The starting design is a 68-residue minibinder that rests its first helix and third strand against loops of an 8-oxo-dGTP diphosphatase from Holdemania.

Target, possibly one domain of the enzyme: MDTTHQFQQELLTACDEHGRRFSYPVLRDAVLKNGYFLGVVAVIENDQHQVLITRRAAGKSDGGHWECPGGMVKFHESSLDAVQRELKEELGILVNSETCLSVRSVFHQSRKISLFHVRFNGSIYELVLQSKEVTEACWAPVNEIDELMRTGQFIACSVLTSDLLKEILS

Starting binder: MSRTVSERRRFVREIAREIKRLLADAGFPDARVEVAPVTEGRRRYFAIIVRDADGEVLQHYPIRETFN

In silico complex, binder last:
């Protein structure tokens, strides 16, 4: 039970509608006047043109759904820093900046999400999953991801559409 | 959790003090953190309002937990 969620609040970063970062931190779940929380999504591709997707833990919102890994940008970290941190925390993988390319950003609801294309050729067996966040991971070709999207098994509120995913991978 | 209005206000004030401390530790000791009642239709709850030193509202954090 998390009725005292505020004591566990992390300081996040936000921007205005033009993408200019605020000079002050914002609280998770705060209501921002004309502001957007910064977030990241990592589209991780191997040399076989498969995408690494993860399954959300049952206790989280949308538990059991598949997604591309990502998260919120903390105060004082760059979006690239956030990608690297999230991949280390959720999957136990270390990627360097040279294998991460910021493709574009998308405004969605109260967030501005930076989409990264990440190159990584590790085996599923190299991953160290953070069980509170992720229960499963697999390499999947785009057509399997399309099917997960069509059947409601891929997270529905994702900014990552089938068309955008294919554009990133092309 | 079931709470009276007075107990609820006190609980929210404790959260506000923690938020003020967190902001101060992050380099914003002049941030003003206030608890305000909010009426939204038939719902009444408390929100924590964060302002800069000039009084401009930067963000607000609603605590919509209801009373029993």
């Amino acid at each position: 039970m998390d009725t005292t969620h505020q004591f566990q609040q992390e300081l996040l970063t936000a921007c205005d509608e033009h993408g200019r970062r605020f000079s002050y931190p914002v609280l998770r779940d705060a209501v921002l006047k004309n502001g957007y929380f910064l977030g990241v999504v990592a589209v991780i591709e191997n040399d076989q043109h498969q995408v690494l997707i993860t399954r959300r833990a049952a206790g989280k919102s949308d538990g059991g759904h598949w997604e591309c890994p990502g998260g919120m940008v903390k105060f004082h970290e760059s979006s690239l820093d956030a990608v690297q941190r999230e991949l280390k925390e959720e999957l136990g993988i270390l990627v360097n900046s040279e294998t991460c390319l910021s493709v574009r950003s998308v405004f969605h609801q109260s967030r501005k999400i930076s989409l990264f294309h990440v190159r990584f050729n590790g085996s599923i067996y190299e991953l160290v999953l953070q069980s509170k966040e992720v229960t499963e991971a697999c390499w999947a070709p785009v057509n399997e991801i399309d099917e997960l999207m069509r059947t409601g098994q891929f997270i529905a509120c994702s900014v990552l559409t089938s068309d955008l995913l294919k554009e990133i991978l092309s | 959790m079931s709470r009276t209005v007075s107990e609820r206000r006190r609980f929210v004030r404790e959260i506000a003090r923690e938020i003020k401390r967190l902001l101060a530790d992050a380099g914003f000791p002049d941030a003003r953190v206030e608890v305000a009642p909010v009426t939204e239709g038939r719902r009444r709850y408390f929100a924590i309002i964060v302002r800069d030193a000039d009084g401009e509202v930067l963000q607000h954090y609603p605590i919509r937990e209801t009373f029993n």

Every structure here is computed, and every verdict on binding is inferred from those structures rather than measured.

The binder's helix leans on target Thr4, Phe7, Leu11 and Leu27, while its loop residue Phe28 meets target Tyr24, Pro25 and Phe75. The strand, from Leu58 to Pro62, runs along the target between Tyr24 and Val31. Each trial alters the baseline, the best design so far.

Q: Does Ile19Thr do anything to binding?

A: Yes, it is predicted to weaken it. Either side chain reaches from the helix to target Leu27, but threonine is smaller and brings a hydroxyl to an oily contact, probably a poorer match. Ile19 stays.

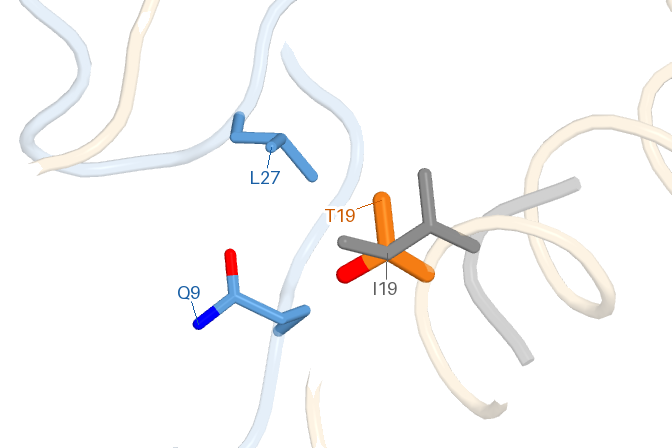
Ile19Thr near target Gln9 and Leu27, with the old side chain gray, the new one orange and target residues blue. In every panel, a dashed line is a polar contact in that particular model; a bond that most other predictions lack is treated as absent in the text.

Q: What happens if we go with Gln59Met?

A: Predicted binding improves. This strand position gives up hydrogen bonds to the backbone of target Pro25 and Leu27, keeps Val26 and Ala30, and now nestles against Leu27. A flexible, nonpolar side chain seems to suit this greasy patch. Met59 enters the baseline.

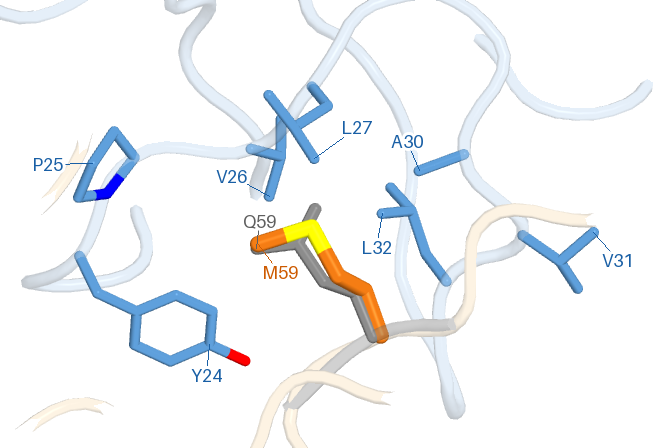
Gln59Met beside target Val26, Leu27 and Ala30.

Q: Does Ile15Ala/Phe28His/Met59Asp/His60Pro outperform the baseline?

A: No, it is predicted to do far worse, and no reliable binding geometry emerges. Ile15, Phe28 and Met59 all made nonpolar contacts, and proline lacks the backbone NH that position 60 could offer target Val31. Any of these changes might be responsible.

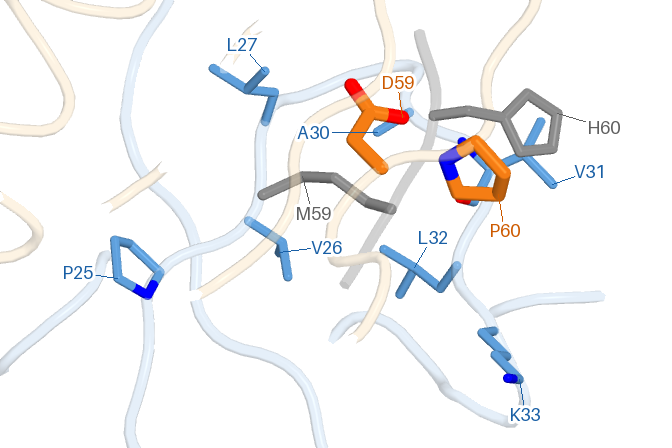
Met59Asp and His60Pro, overlaid on the earlier pose, near target Val26, Leu27 and Val31.

Q: Does Ile19Pro/Leu23Gln/Leu58Ile/Met59Leu have any effect?

A: Yes, predicted binding falls sharply, leaving the binder's placement uncertain. The strand swaps are chemically mild, but proline may disrupt the helix where Ile19 meets target Phe7 and Leu27. We cannot separate their effects.

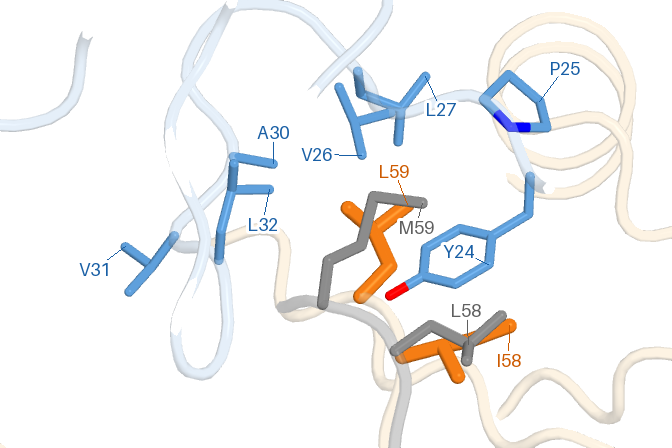
Met59Leu and Leu58Ile, overlaid on the earlier pose, near target Tyr24, Val26 and Leu27.

Q: What comes of Ile15Gln/Phe28Tyr/Met59Asp/Tyr61Leu?

A: Modelled binding gets much weaker, with no trustworthy pose. In the baseline, Tyr61 spreads across target Phe7, Leu27, Asp29 and Ala30. Replacing its ring while making three nonpolar contact residues more polar plausibly undermines the whole interface.

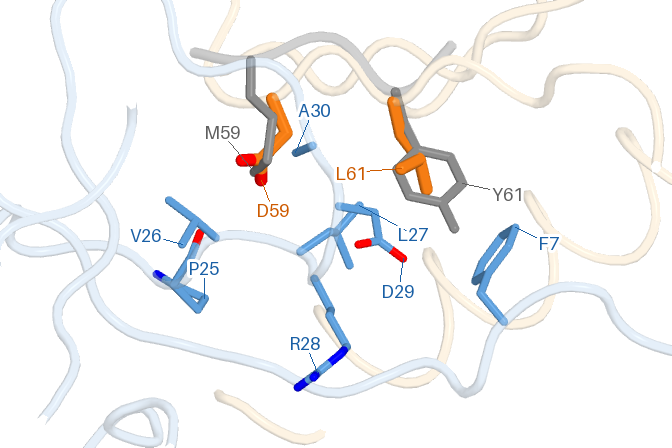
Tyr61Leu and Met59Asp with target Phe7, Leu27, Asp29 and Ala30.

Q: Is it fair to say that His60Tyr beats the baseline?

A: No, the two are predicted to be on par. Both residues touch target Val31 and form a backbone-to-backbone hydrogen bond with it, which needs no particular ring. His60 stays for now.

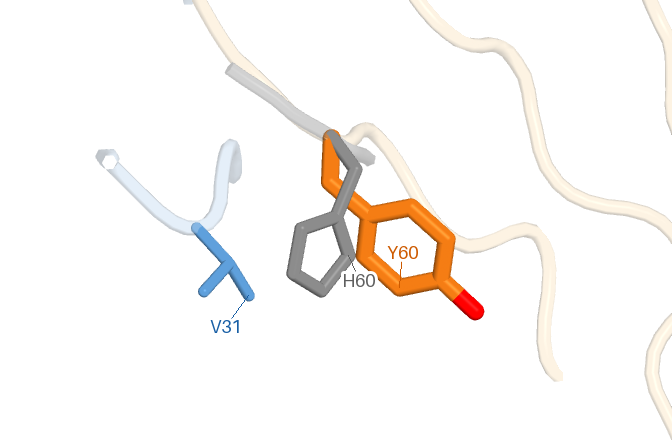
His60Tyr beside target Val31.

Q: Does Glu18Lys make any difference?

A: Yes, it strengthens predicted binding. Like glutamate, lysine lies against target Phe7, while binder Tyr61 gains contact and a hydrogen bond with target His5. A positive charge may suit the aromatic neighbour, or the benefit may be indirect. Lys18 is carried forward.

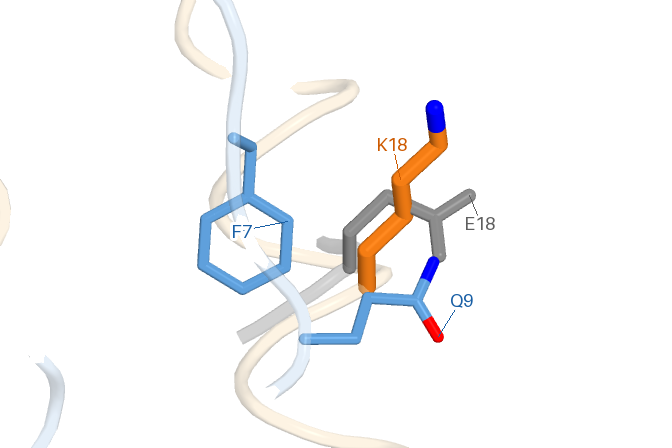
Glu18Lys near target Phe7 and Gln9.

Q: What happens with Leu58Ser?

A: Predicted binding gets much weaker. Serine still touches target Tyr24, but offers its ring little nonpolar surface. Binder Tyr61 also loses target His5 and Leu27, suggesting that Leu58 helps seat the rest of the strand.

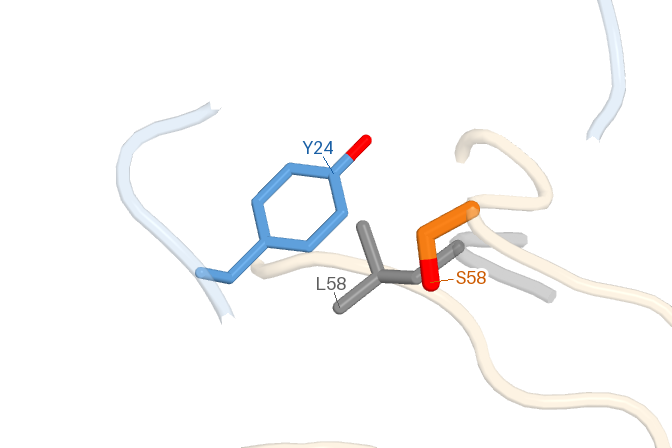
Leu58Ser beside target Tyr24.

Q: Does Arg3Leu/Arg8Lys/Ala26Ile/Pro62Lys come out ahead?

A: No, it falls far behind in prediction, without a dependable pose. Of the four, only Pro62 had a firm contact, with target Val31. Losing its rigid ring or crowding the interface edge with Ile26 could matter, but the contacts do not settle it.

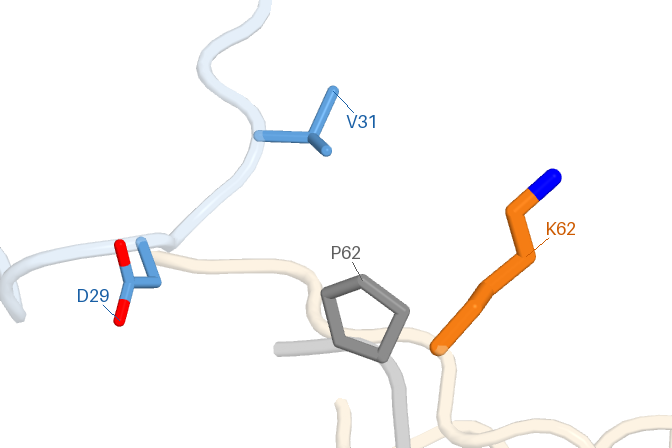
Pro62Lys, overlaid on the earlier pose, near target Asp29 and Val31.

Q: Does Val5Glu/Phe11Leu/Lys18Ala/Tyr61Ile change binding?

A: Yes, it is predicted to weaken it greatly, and the binder shifts. Phe11 had touched target His5, Lys18 had touched Phe7, and Tyr61 had reached both. None of their smaller replacements holds a steady contact, and binder Met59 loses target Leu27. The lost bulk is a likely cause.

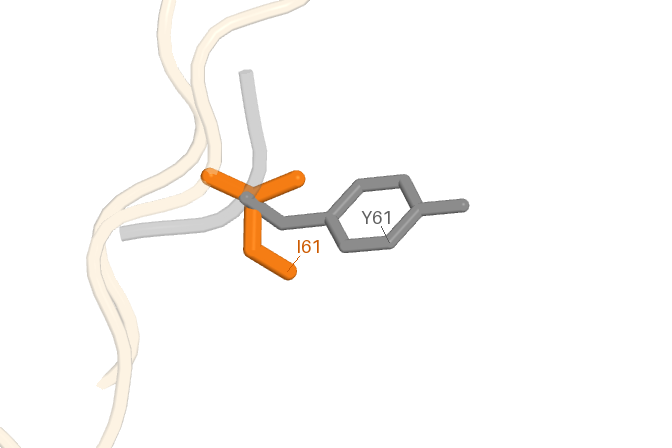
Tyr61Ile, with the old binder overlaid on the new pose and no target residue close enough to draw.

Q: What if we choose Phe11Leu/Lys18Glu/Met59Asp/Ile63Pro?

A: Computed binding drops steeply, and the binder finds no convincing position. The set undoes the gain at 18, puts a charge on the nonpolar patch at 59, and replaces Phe11 and Ile63, which both touch target His5. Met59Asp appears again, but never alone, so its share is unknown.

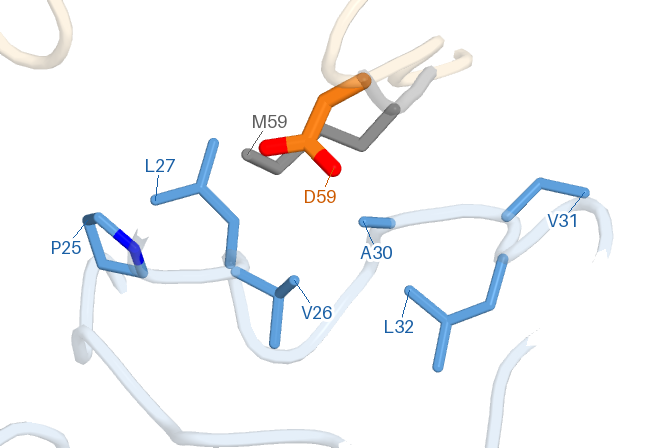
Met59Asp near target Val26, Leu27 and Ala30.

Q: Is Arg3Asn/Leu22Gln/Phe28Ile/Tyr61Asp an advance on the baseline?

A: No, it is predicted to be far poorer, with no credible docking. Leu22 had rested on target Gln9 and Leu11, and Phe28 on Tyr24, Pro25 and Phe75. Besides altering these, the set trades Tyr61's ring for a negative charge near target Asp29, which may repel it.

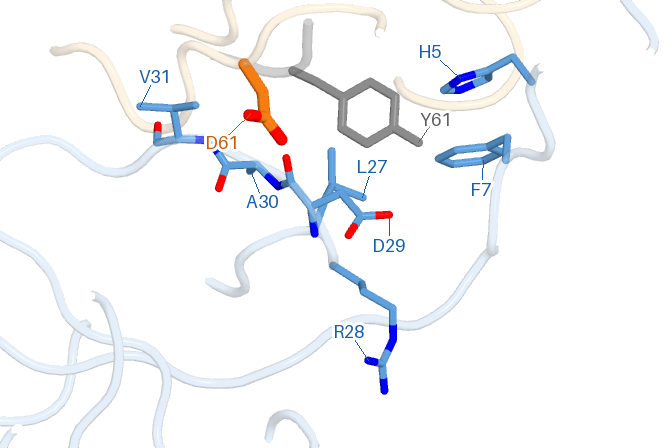
Tyr61Asp, overlaid on the earlier pose, near target His5, Phe7, Leu27 and Asp29.

Q: Does Val12Ala/Leu23Phe/Arg32Gln/His60Tyr affect binding?

A: Yes, it is predicted to strengthen it. Leu23 only grazed the target, whereas Phe23 presses on Pro25 and Leu27, and binder Met59 gains target Tyr24. Positions 12 and 32 make no lasting contact, and Tyr60 keeps the bond to target Val31. The larger ring at 23 is the likeliest explanation, though it is not tested alone. All four mutations join the baseline.

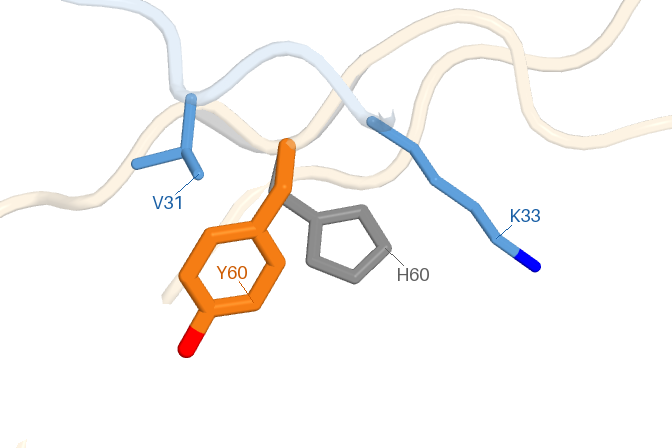
His60Tyr near target Val31 and Lys33.

Q: What happens if we take Ile19Val?

A: Very little; predicted binding is roughly unchanged. Valine keeps both target Phe7 and Leu27. Threonine is similar in size yet did worse on the starting design, which suggests that polarity matters more here than one carbon. Ile19 stays.

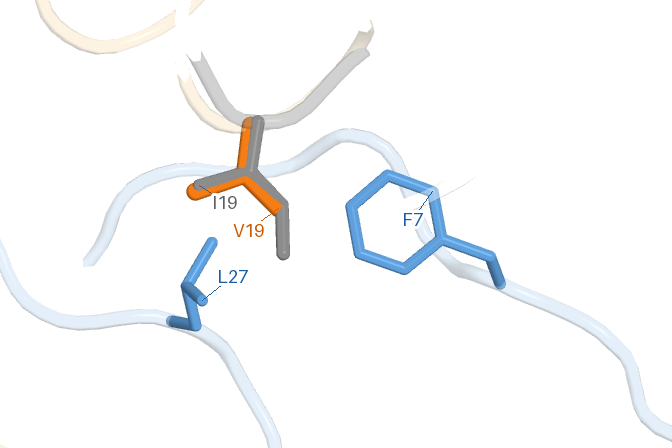
Ile19Val with target Phe7 and Leu27.

Q: Does Phe11Glu/Ile19Gln/Phe23Lys/Glu65His outdo the baseline?

A: No, it is predicted to do much worse, and its pose is unresolved. Three nonpolar helix residues facing target His5, Phe7, Pro25 and Leu27 turn polar or charged, probably spoiling that surface. The set also replaces Glu65, a loop residue that hydrogen-bonds to target Thr4 and the backbone of His5.

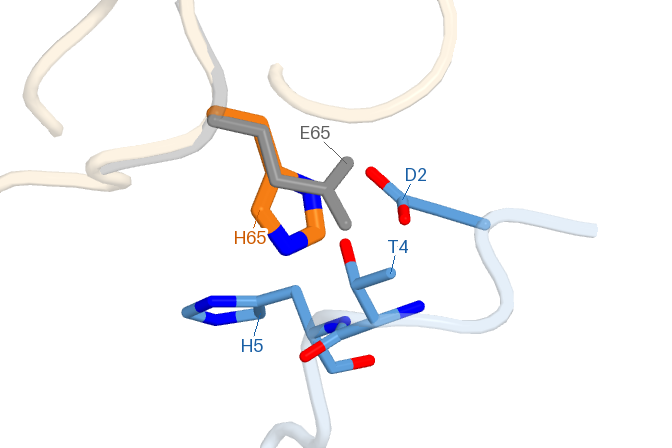
Glu65His, overlaid on the earlier pose, near target Asp2, Thr4 and His5.

Q: Does Leu58Ile/Met59Ile/Tyr60Thr/Glu65Arg do anything?

A: Yes, it greatly weakens predicted binding. Ile58 still meets target Tyr24, but Ile59 does not, and Thr60 retains only the backbone bond to Val31. Arg65 trades its predecessor's hydrogen bonds for a salt bridge with target Asp2 and contact with His5. That new ion pair apparently cannot offset the combined losses.

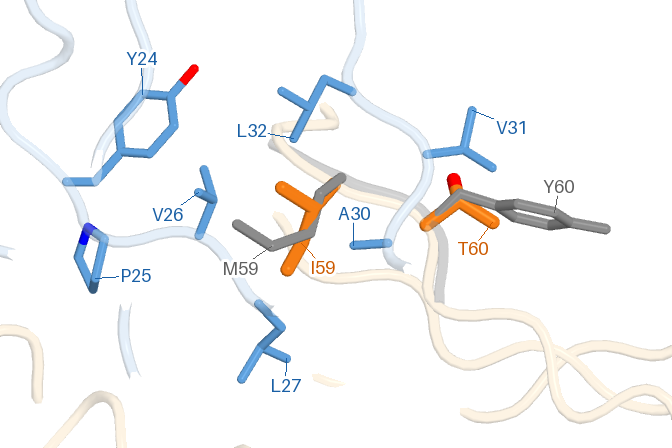
Met59Ile and Tyr60Thr with target Tyr24, Val26, Leu27 and Val31.

Q: What does Tyr60Val bring?

A: Predicted binding stays about the same. Valine no longer leans on target Val31 but preserves the backbone hydrogen bond, so the main chain seems to do the work here. Tyr60 stays.

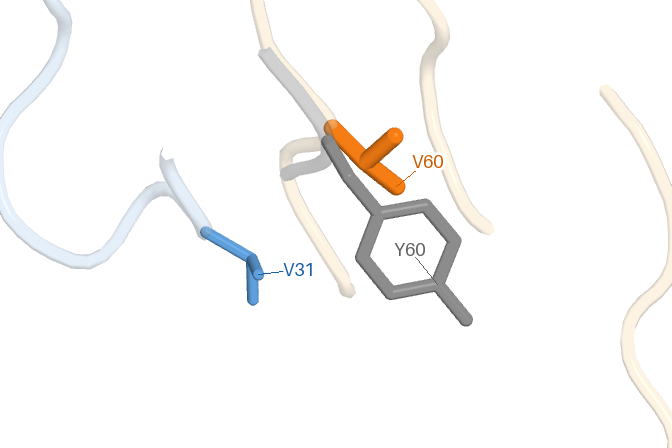
Tyr60Val beside target Val31.

The best design overall is therefore Val12Ala/Glu18Lys/Leu23Phe/Arg32Gln/Gln59Met/His60Tyr. It is predicted to bind far better than the start, and its interface is modelled with confidence.

Final binder: MSRTVSERRRFAREIARKIKRLFADAGFPDAQVEVAPVTEGRRRYFAIIVRDADGEVLMYYPIRETFN

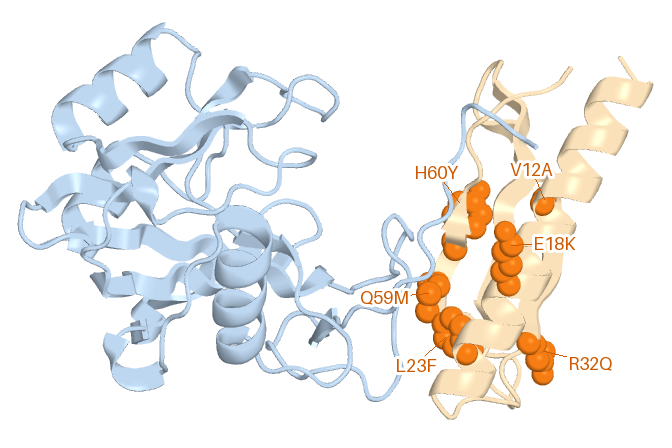
The final complex, target pale blue and binder pale orange, with side chains that differ from the start as orange spheres.

What does this target want? The predictions favor nonpolar cover for its loops. On the binder's strand, that means leucine at 58 against target Tyr24 and methionine at 59 over Val26, Leu27 and Ala30. On the helix, it means isoleucine or valine at 19, with lysine preferred to glutamate at 18 beside target Phe7. Position 60 accepts histidine, tyrosine or valine, all of which keep the backbone bond to target Val31.

Other preferences rest on contacts and grouped mutations, so they are less certain. These are Tyr61 spanning target His5, Phe7 and Leu27, aromatic rings at binder positions 11, 23 and 28, nonpolar residues at 15, 22, 62 and 63, and Glu65 bonding to target Thr4 and His5.

The predictions argue most directly against small polar side chains at 19 and 58. More tentatively, they discourage aspartate at 59 or 61, new prolines in the helix or strand, and replacing several nonpolar contacts at once.